Biochemist: The target is glutaredoxin: MTDSDNNNAPAAGIVMYESNWCGFCRAARRLLQSKGWEYESRMVDGDAALRSEMQERSGRTSVPQIFFGDQHIGGFDDMAALESDGELDDAYASIK

The starting nanobody, numbered sequentially along its chain, is: QLQLVESGGGLVQAGGSLRLSCTASGSIIFMGWFRQGPGKEREFVAYIILKKGRTYYADSVKGRFTISRDNAKNTLYLQMNSLKSEDTAVYYCAAIERADVPKNVWGKGTRVTVSS

Folding the sequences together gives this model.
């Protein structure tokens, strides 16, 4: 299979594990919204299965945890660092 | 070690204005204001991610609050106009320091009380 010659980025493929008690979760949501990028919210409040899923995928216990496809972006601090360095859009475009 | 110092809080009547400021040192990639009202969770108010200085606002404050930054002094401002009783909260400055591993730091907070 050759790579597609169409370079349009996919519109979805982002998952964010978050909670209502997390100020940076809402900041992360606003950053994603500002890009026009849709994402799947997985609220871990009172959900042991989702919290375990997050820990297994990310190796972390804190929220938020953000994934672009299979790529673990990290928490809001990691995503903000990528945005500040001009790298976040490329990470988004790499979702397959 | 990154330290954040907020100022500008106080008591103000509804409809009034206040200006908060926060000074940080070091290499910063993010600065923002968060608040926590009585019995409520902490929420973001407004923030800036560096490079182009693009600003982000919570829906509840859009059009009434303006965030700005003096890049030379790493000082963040929050101009709060048309204040409402629901804006009563402790306002926290937060920053994310550029380092090998980004780390976030919170200020001690400044209280804003809006009376009717």
């Amino acid at each position: 299979m050759t790579d597609s010659d169409n370079n349009n980025a996919p519109a979805a493929g982002i998952v964010m594990y978050e909670s209502n008690w997390c100020g940076f979760c809402r900041a992360a949501r606003r950053l994603l919204q500002s890009k026009g990028w849709e994402y799947e919210s997985r609220m871990v409040d009172g959900d042991a299965a989702l919290r375990s899923e997050m820990q297994e995928r990310s190796g972390r216990t804190s929220v938020p945890q953000i994934f672009f496809g299979d790529q673990h972006i990290g928490g809001f601090d990691d995503m903000a660092a990528l945005e500040s360095d001009g790298e976040l859009d490329d990470a988004y475009a790499s979702i397959k | 070690q990154l330290q954040l110092v907020e100022s500008g809080g106080g008591l103000v009547q509804a409809g009034g204005s206040l200006r908060l400021s926060c000074t940080a040192s070091g290499s910063i990639i993010f600065m923002g204001w968060f608040r926590q009202g009585p019995g409520k969770e902490r929420e973001f108010v407004a923030y800036i991610i560096l490079k182009k200085g693009r600003t982000y606002y919570a829906d509840s404050v859009k059009g009434r609050f303006t965030i700005s930054r003096d890049n030379a002094k790493n000082t963040l401002y929050l101009q709060m106009n048309s204040l409402k009783s629901e804006d009563t909260a402790v306002y926290y400055c937060a920053a994310i320091e550029r380092a090998d591993v980004p780390k976030n730091v919170w200020g001690k907070g400044t209280r804003v009380t809006v009376s009717s």

Structural biologist: Every structure and every effect on binding here comes from computation, not experiment.

Biochemist: The binder's F30 rests against the target's F24 and F76. What would you expect F30A to do to binding?

Structural biologist: Probably weaken it. The candidate has no reliable pose, but alanine likely leaves a gap beside those two aromatic rings.

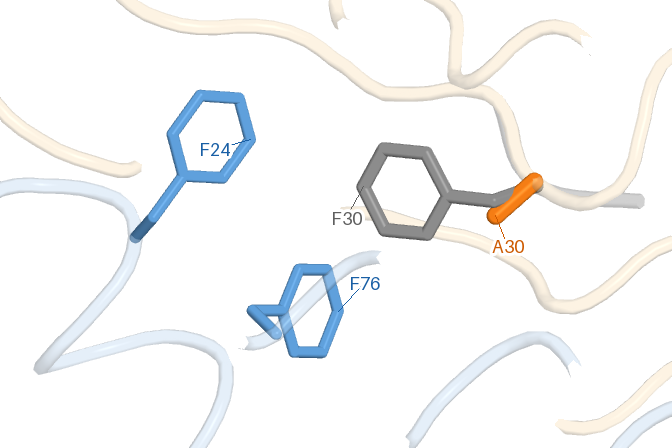
F30A beside target F24 and F76, with the old side chain gray, the new one orange and target residues blue. The close-ups each come from a single predicted structure, whose polar contacts are dashed; some don't hold up in repeat predictions, and the text doesn't count them.

Biochemist: The binder's I29 lies against target A81 and S84. Imagine a candidate differing only by I29N. How would its affinity compare?

Structural biologist: Lower than the parent's, by prediction. Its placement is uncertain, though a small polar amide plausibly covers this helical surface less well than isoleucine.

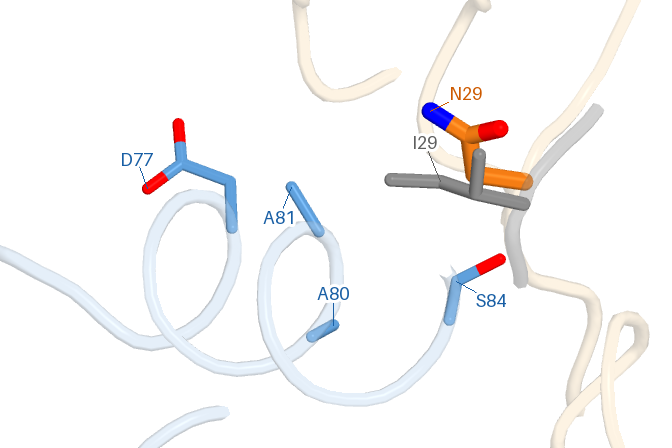
I29N laid onto the parent's pose, near target D77, A80, A81 and S84.

Biochemist: Is binding diminished when that same isoleucine changes through I29E?

Structural biologist: Yes, greatly diminished in the prediction. No dependable pose emerges. Glutamate would trade a nonpolar contact for negative charge near the target's D77 and D85, which may repel it.

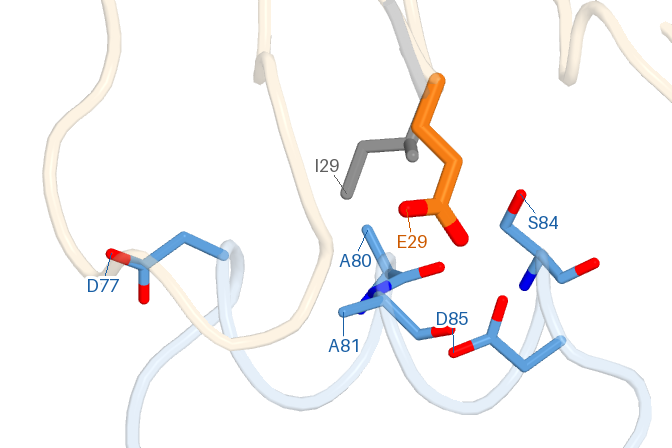
I29E laid onto the parent's pose, near target D77, A81, S84 and D85.

Biochemist: The binder's N104 touches target F24. How does N104T fare against the parent?

Structural biologist: It is predicted to fare better, and becomes the parent. Threonine still meets F24, and its methyl group may suit the ring better than an amide does.

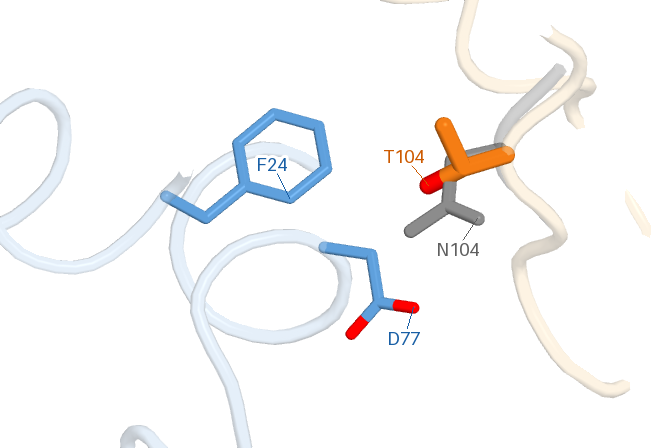
N104T beside target F24 and D77.

Biochemist: The binder's I49 nestles among target L31, A80, E83 and S84. Is I49R going to bind worse?

Structural biologist: Yes, far worse, as modelled. Its contacts cannot be trusted, but arginine is probably too long and polar for this partly hydrophobic niche, even with an acid nearby.

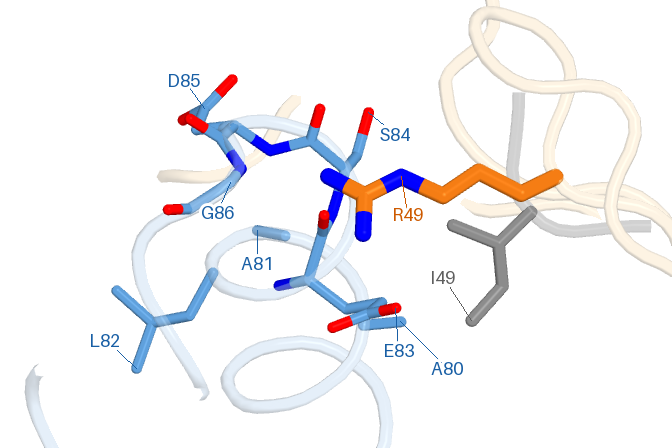
I49R laid onto the parent's pose, along target A80 through G86.

Biochemist: The binder's K51 only grazes target S84 and D85. What should K51D do to binding?

Structural biologist: Probably weaken it severely. Aspartate contacts S84 and hydrogen-bonds to it, but also sits close to D85. Repulsion between the acids likely outweighs the new bond.

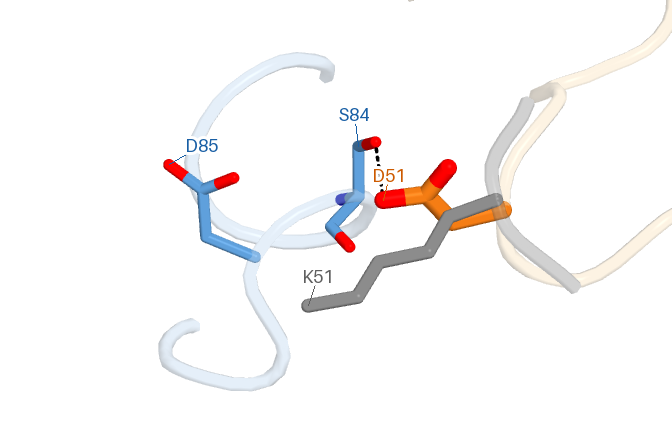
K51D beside target S84 and D85.

Biochemist: Imagine I29Q, R98Q and P102V together. On the target, the isoleucine touches A81 and S84, the arginine hydrogen-bonds to S84 and pairs with D85, and the proline meets D77 and A81. How would affinity compare?

Structural biologist: Much lower predicted affinity, with no settled pose. Losing the salt bridge and nonpolar contacts could both matter, but no single mutation can take the blame.

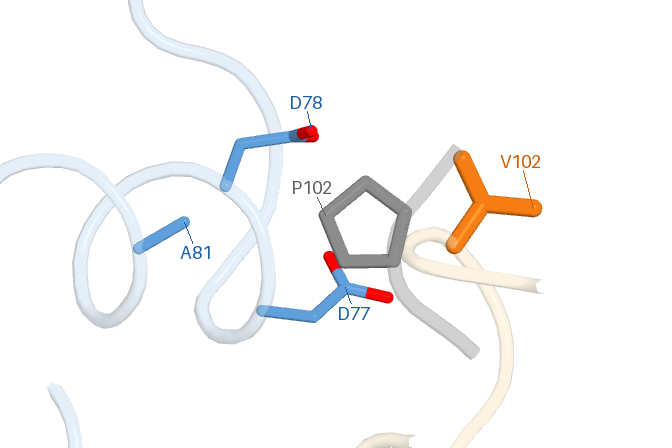
P102V laid onto the parent's pose, near target D77, D78 and A81.

Biochemist: The binder's L50 hydrogen-bonds through its backbone to target S84. Is binding diminished with L50Y?

Structural biologist: Yes, the computed loss is large, and the pose is unresolved. Tyrosine has the same backbone groups, so its bulk may instead disturb how the loop sits.

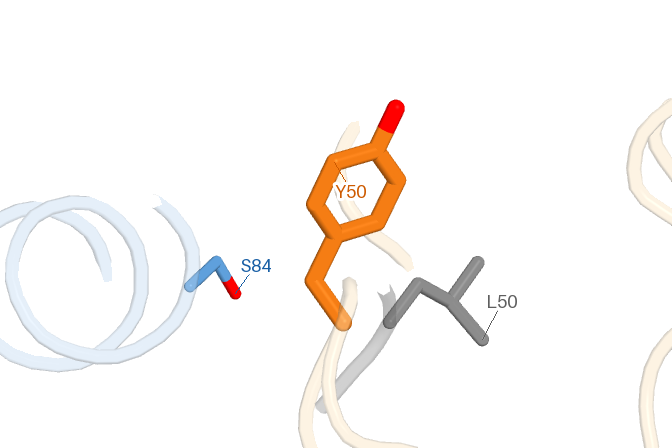
L50Y beside target S84.

Biochemist: The binder's E97 makes no consistent contact with the target. How does E97I fare?

Structural biologist: Better, by prediction, so it joins N104T in the parent. Isoleucine makes no lasting contact either, and binder R98 loses its hydrogen bond to target S84, so contacts don't explain the gain. Removing negative charge might help against an acidic surface.

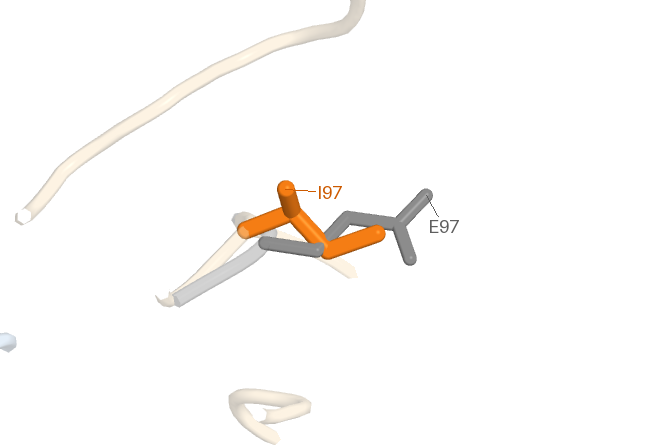
E97I, with no target residue near enough to draw.

Biochemist: The binder's Y47 lies against target A27 and F76 and hydrogen-bonds to the A27 backbone. Is Y47M going to bind worse?

Structural biologist: Yes, it is expected to bind far worse. Methionine touches target A27 and R30, losing F76 and the hydrogen bond. Elsewhere, binder E43 loses a salt bridge to target R26, binder I49 leaves target A80, and binder L50 loses its backbone bond. Tyrosine's ring and hydroxyl may seat the wider interface.

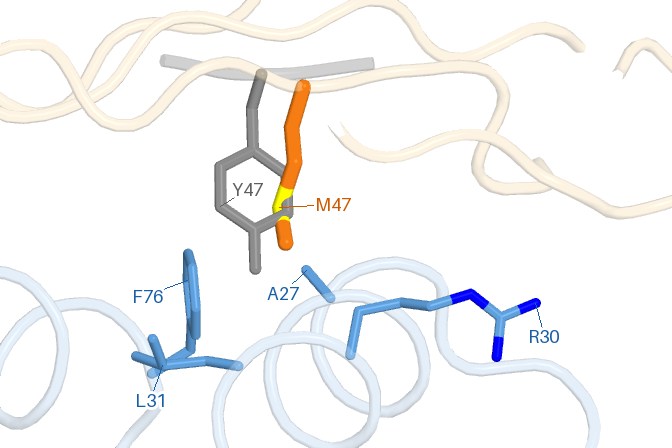
Y47M among target A27, R30, L31 and F76.

Biochemist: Back at binder L50, with its backbone bond to target S84, what would you expect from L50Q?

Structural biologist: Probably weaker binding. Glutamine merely brushes S84, and a salt bridge that binder K51 makes to target D85 in this parent disappears. Given the tyrosine result too, leucine may help hold the loop in shape.

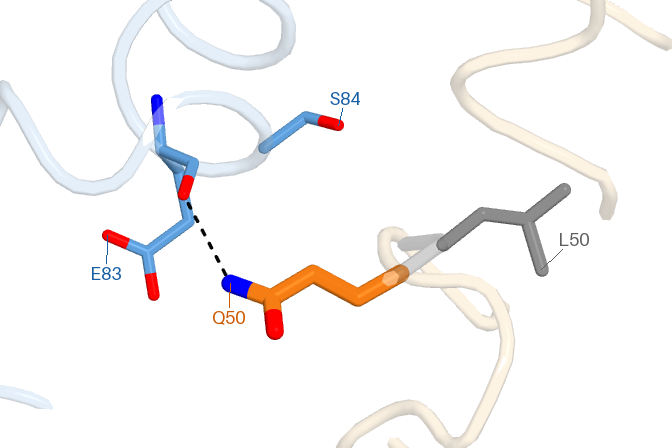
L50Q beside target E83 and S84.

Biochemist: Imagine only F30L, replacing the ring that meets target F24 and F76. How would affinity compare?

Structural biologist: Predicted affinity is roughly unchanged, so the parent stays. Leucine keeps only F76. Binder I49 also loses target L31 and A80, and binder L50 its backbone bond. Unlike alanine, leucine apparently supplies enough hydrophobic bulk.

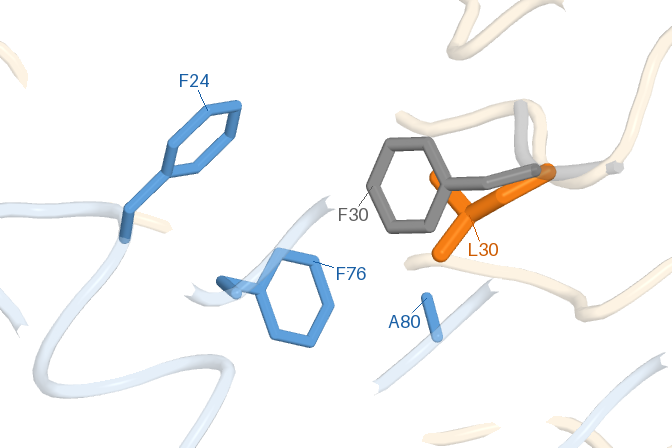
F30L beside target F24, F76 and A80.

Biochemist: Now combine F30L, at that aromatic patch, with R54S and D100G, where neither old residue steadily touches the target. Is binding diminished?

Structural biologist: No, it is predicted to be enhanced, and all three enter the parent. Leucine touches target F76, while serine and glycine make no steady contact. Binder E43 loses its bridge to target R26, and binder I49 loses target L31 and A80, so contacts offer no explanation. Since F30L alone is neutral, the gain presumably involves one or both of the others.

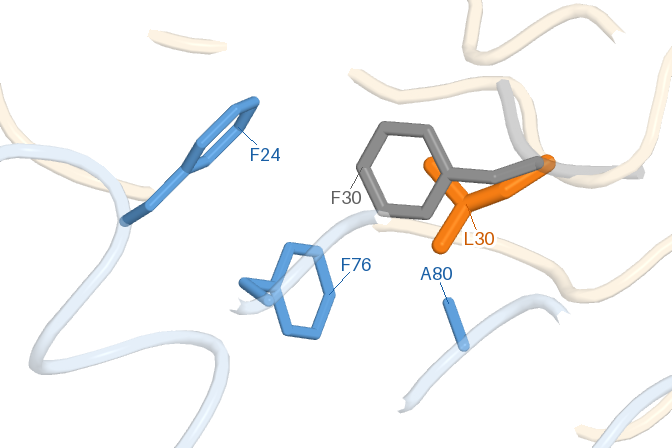
F30L in the combined candidate, beside target F24, F76 and A80.

Biochemist: How does a candidate with L30W, Y56P and T104N fare? On the target, the leucine touches F76, the tyrosine spans R30, L31 and S34, and the threonine meets F24.

Structural biologist: Far worse, as computed. Tryptophan reaches target F24 and F76, proline keeps only R30, and asparagine retains F24. Binder Y47 gains a hydrogen bond to the backbone of target L31, and binder I49 and K52 gain contacts with target L31 and E83, respectively. Proline may cost surface coverage and distort its strand, and T104N undoes an earlier gain, but the three effects can't be separated.

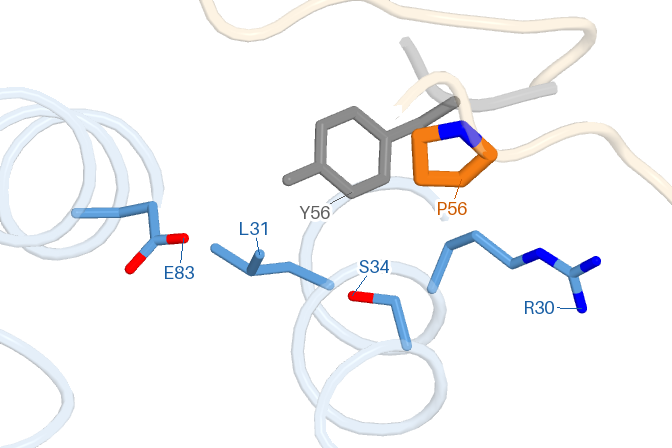
Y56P near target R30, L31, S34 and E83.

Biochemist: Binder Y47 still touches target F76 and hydrogen-bonds to target A27. Is Y47Q going to bind worse?

Structural biologist: Yes, far worse in the prediction, with no credible pose. Glutamine can hydrogen-bond and methionine is hydrophobic, yet neither substitutes, suggesting that this site needs tyrosine's combination of ring and hydroxyl.

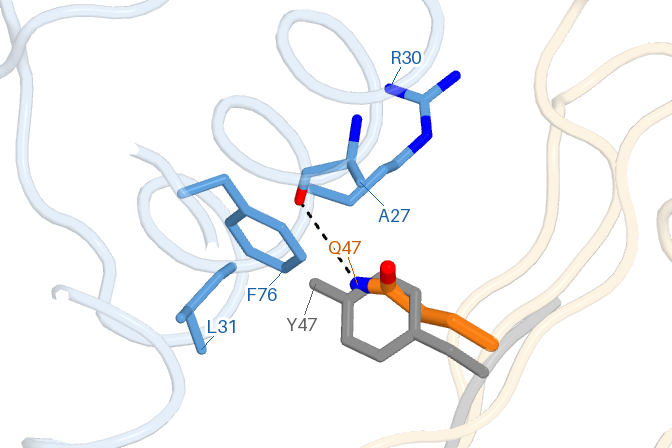
Y47Q among target A27, R30, L31 and F76.

Biochemist: What would you expect from I49R, K52E and R98L together? The isoleucine contacts target E83 and S84, the lysine skims both, and the arginine forms a salt bridge with target D85.

Structural biologist: Probably much weaker binding. The candidate cannot be placed reliably. I49R alone is damaging in an earlier parent, and the other two remove positive charge near target acids, though their share is unknown.

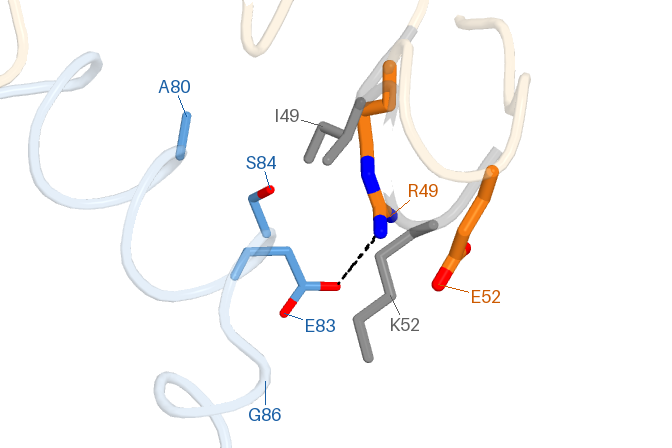
I49R and K52E near target A80, E83, S84 and G86.

Biochemist: The binder's I28 has no stable target contact. Imagine just I28T. How would affinity compare?

Structural biologist: Comparable, by prediction, so the parent is kept. Threonine doesn't engage the target either, which may explain the tolerance, although binder P102 picks up target D78.

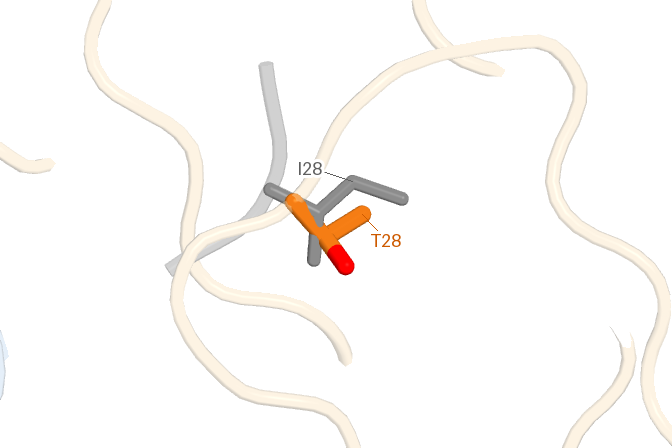
I28T, with no target residue near enough to draw.

Biochemist: In this parent, binder I29 rests on target A81. Is binding diminished with I29Y?

Structural biologist: No, modelled binding is about the same, and isoleucine stays. Tyrosine covers target A81 and S84. Binder K51 gains a salt bridge to target D85, while binder K52 and P102 reach target E83 and D78, respectively, without net benefit. Set against asparagine and glutamate, this suggests that a sizeable nonpolar surface is what counts here.

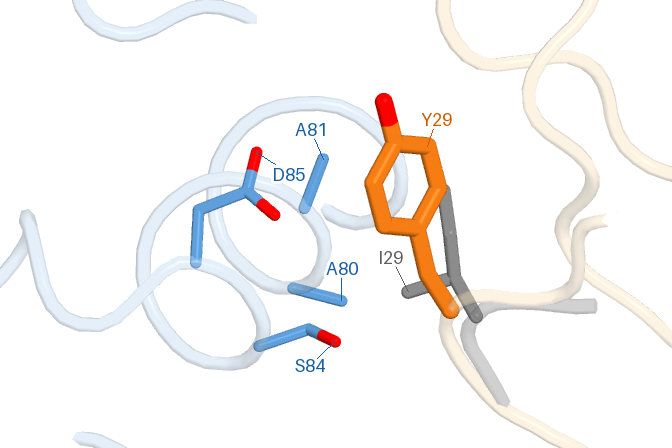
I29Y near target A80, A81, S84 and D85.

Biochemist: Which candidate ranks best overall?

Structural biologist: The one carrying F30L, R54S, E97I, D100G and N104T. It has a confidently modelled interface and is predicted to bind far better than the start. Its sequence is: QLQLVESGGGLVQAGGSLRLSCTASGSIILMGWFRQGPGKEREFVAYIILKKGSTYYADSVKGRFTISRDNAKNTLYLQMNSLKSEDTAVYYCAAIIRAGVPKTVWGKGTRVTVSS

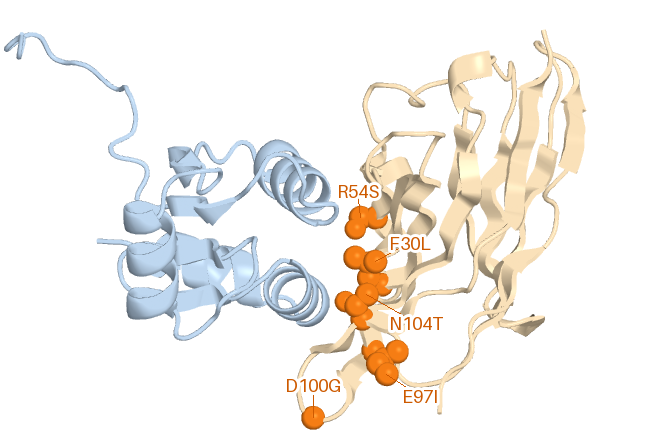
The final complex, with the target pale blue, the binder pale orange and side chains that differ from the start as orange spheres.

Biochemist: So what does this target want from a binder?

Structural biologist: The predictions favor nonpolar cover for the target's F24 and F76, supplied by binder L30, F34, I96, T104 and W106. In the binder, position 30 takes leucine or phenylalanine over alanine, and 104 prefers threonine to asparagine. They also favor tyrosine at 47, isoleucine at 49, leucine at 50, and isoleucine or tyrosine at 29. Binder F44 and Y56 line the helix bearing target R30, which pairs with binder D59, though none of those three is tested alone.

Near the target's E83 and D85, the predictions favor keeping binder K51 and, less certainly, K52 and R98. They argue against acids at binder positions 29 and 51, arginine at 49 and, tentatively, proline at 56. Extra contacts alone do not ensure better predicted binding, and positions with no steady contact, such as binder 97, can still improve it.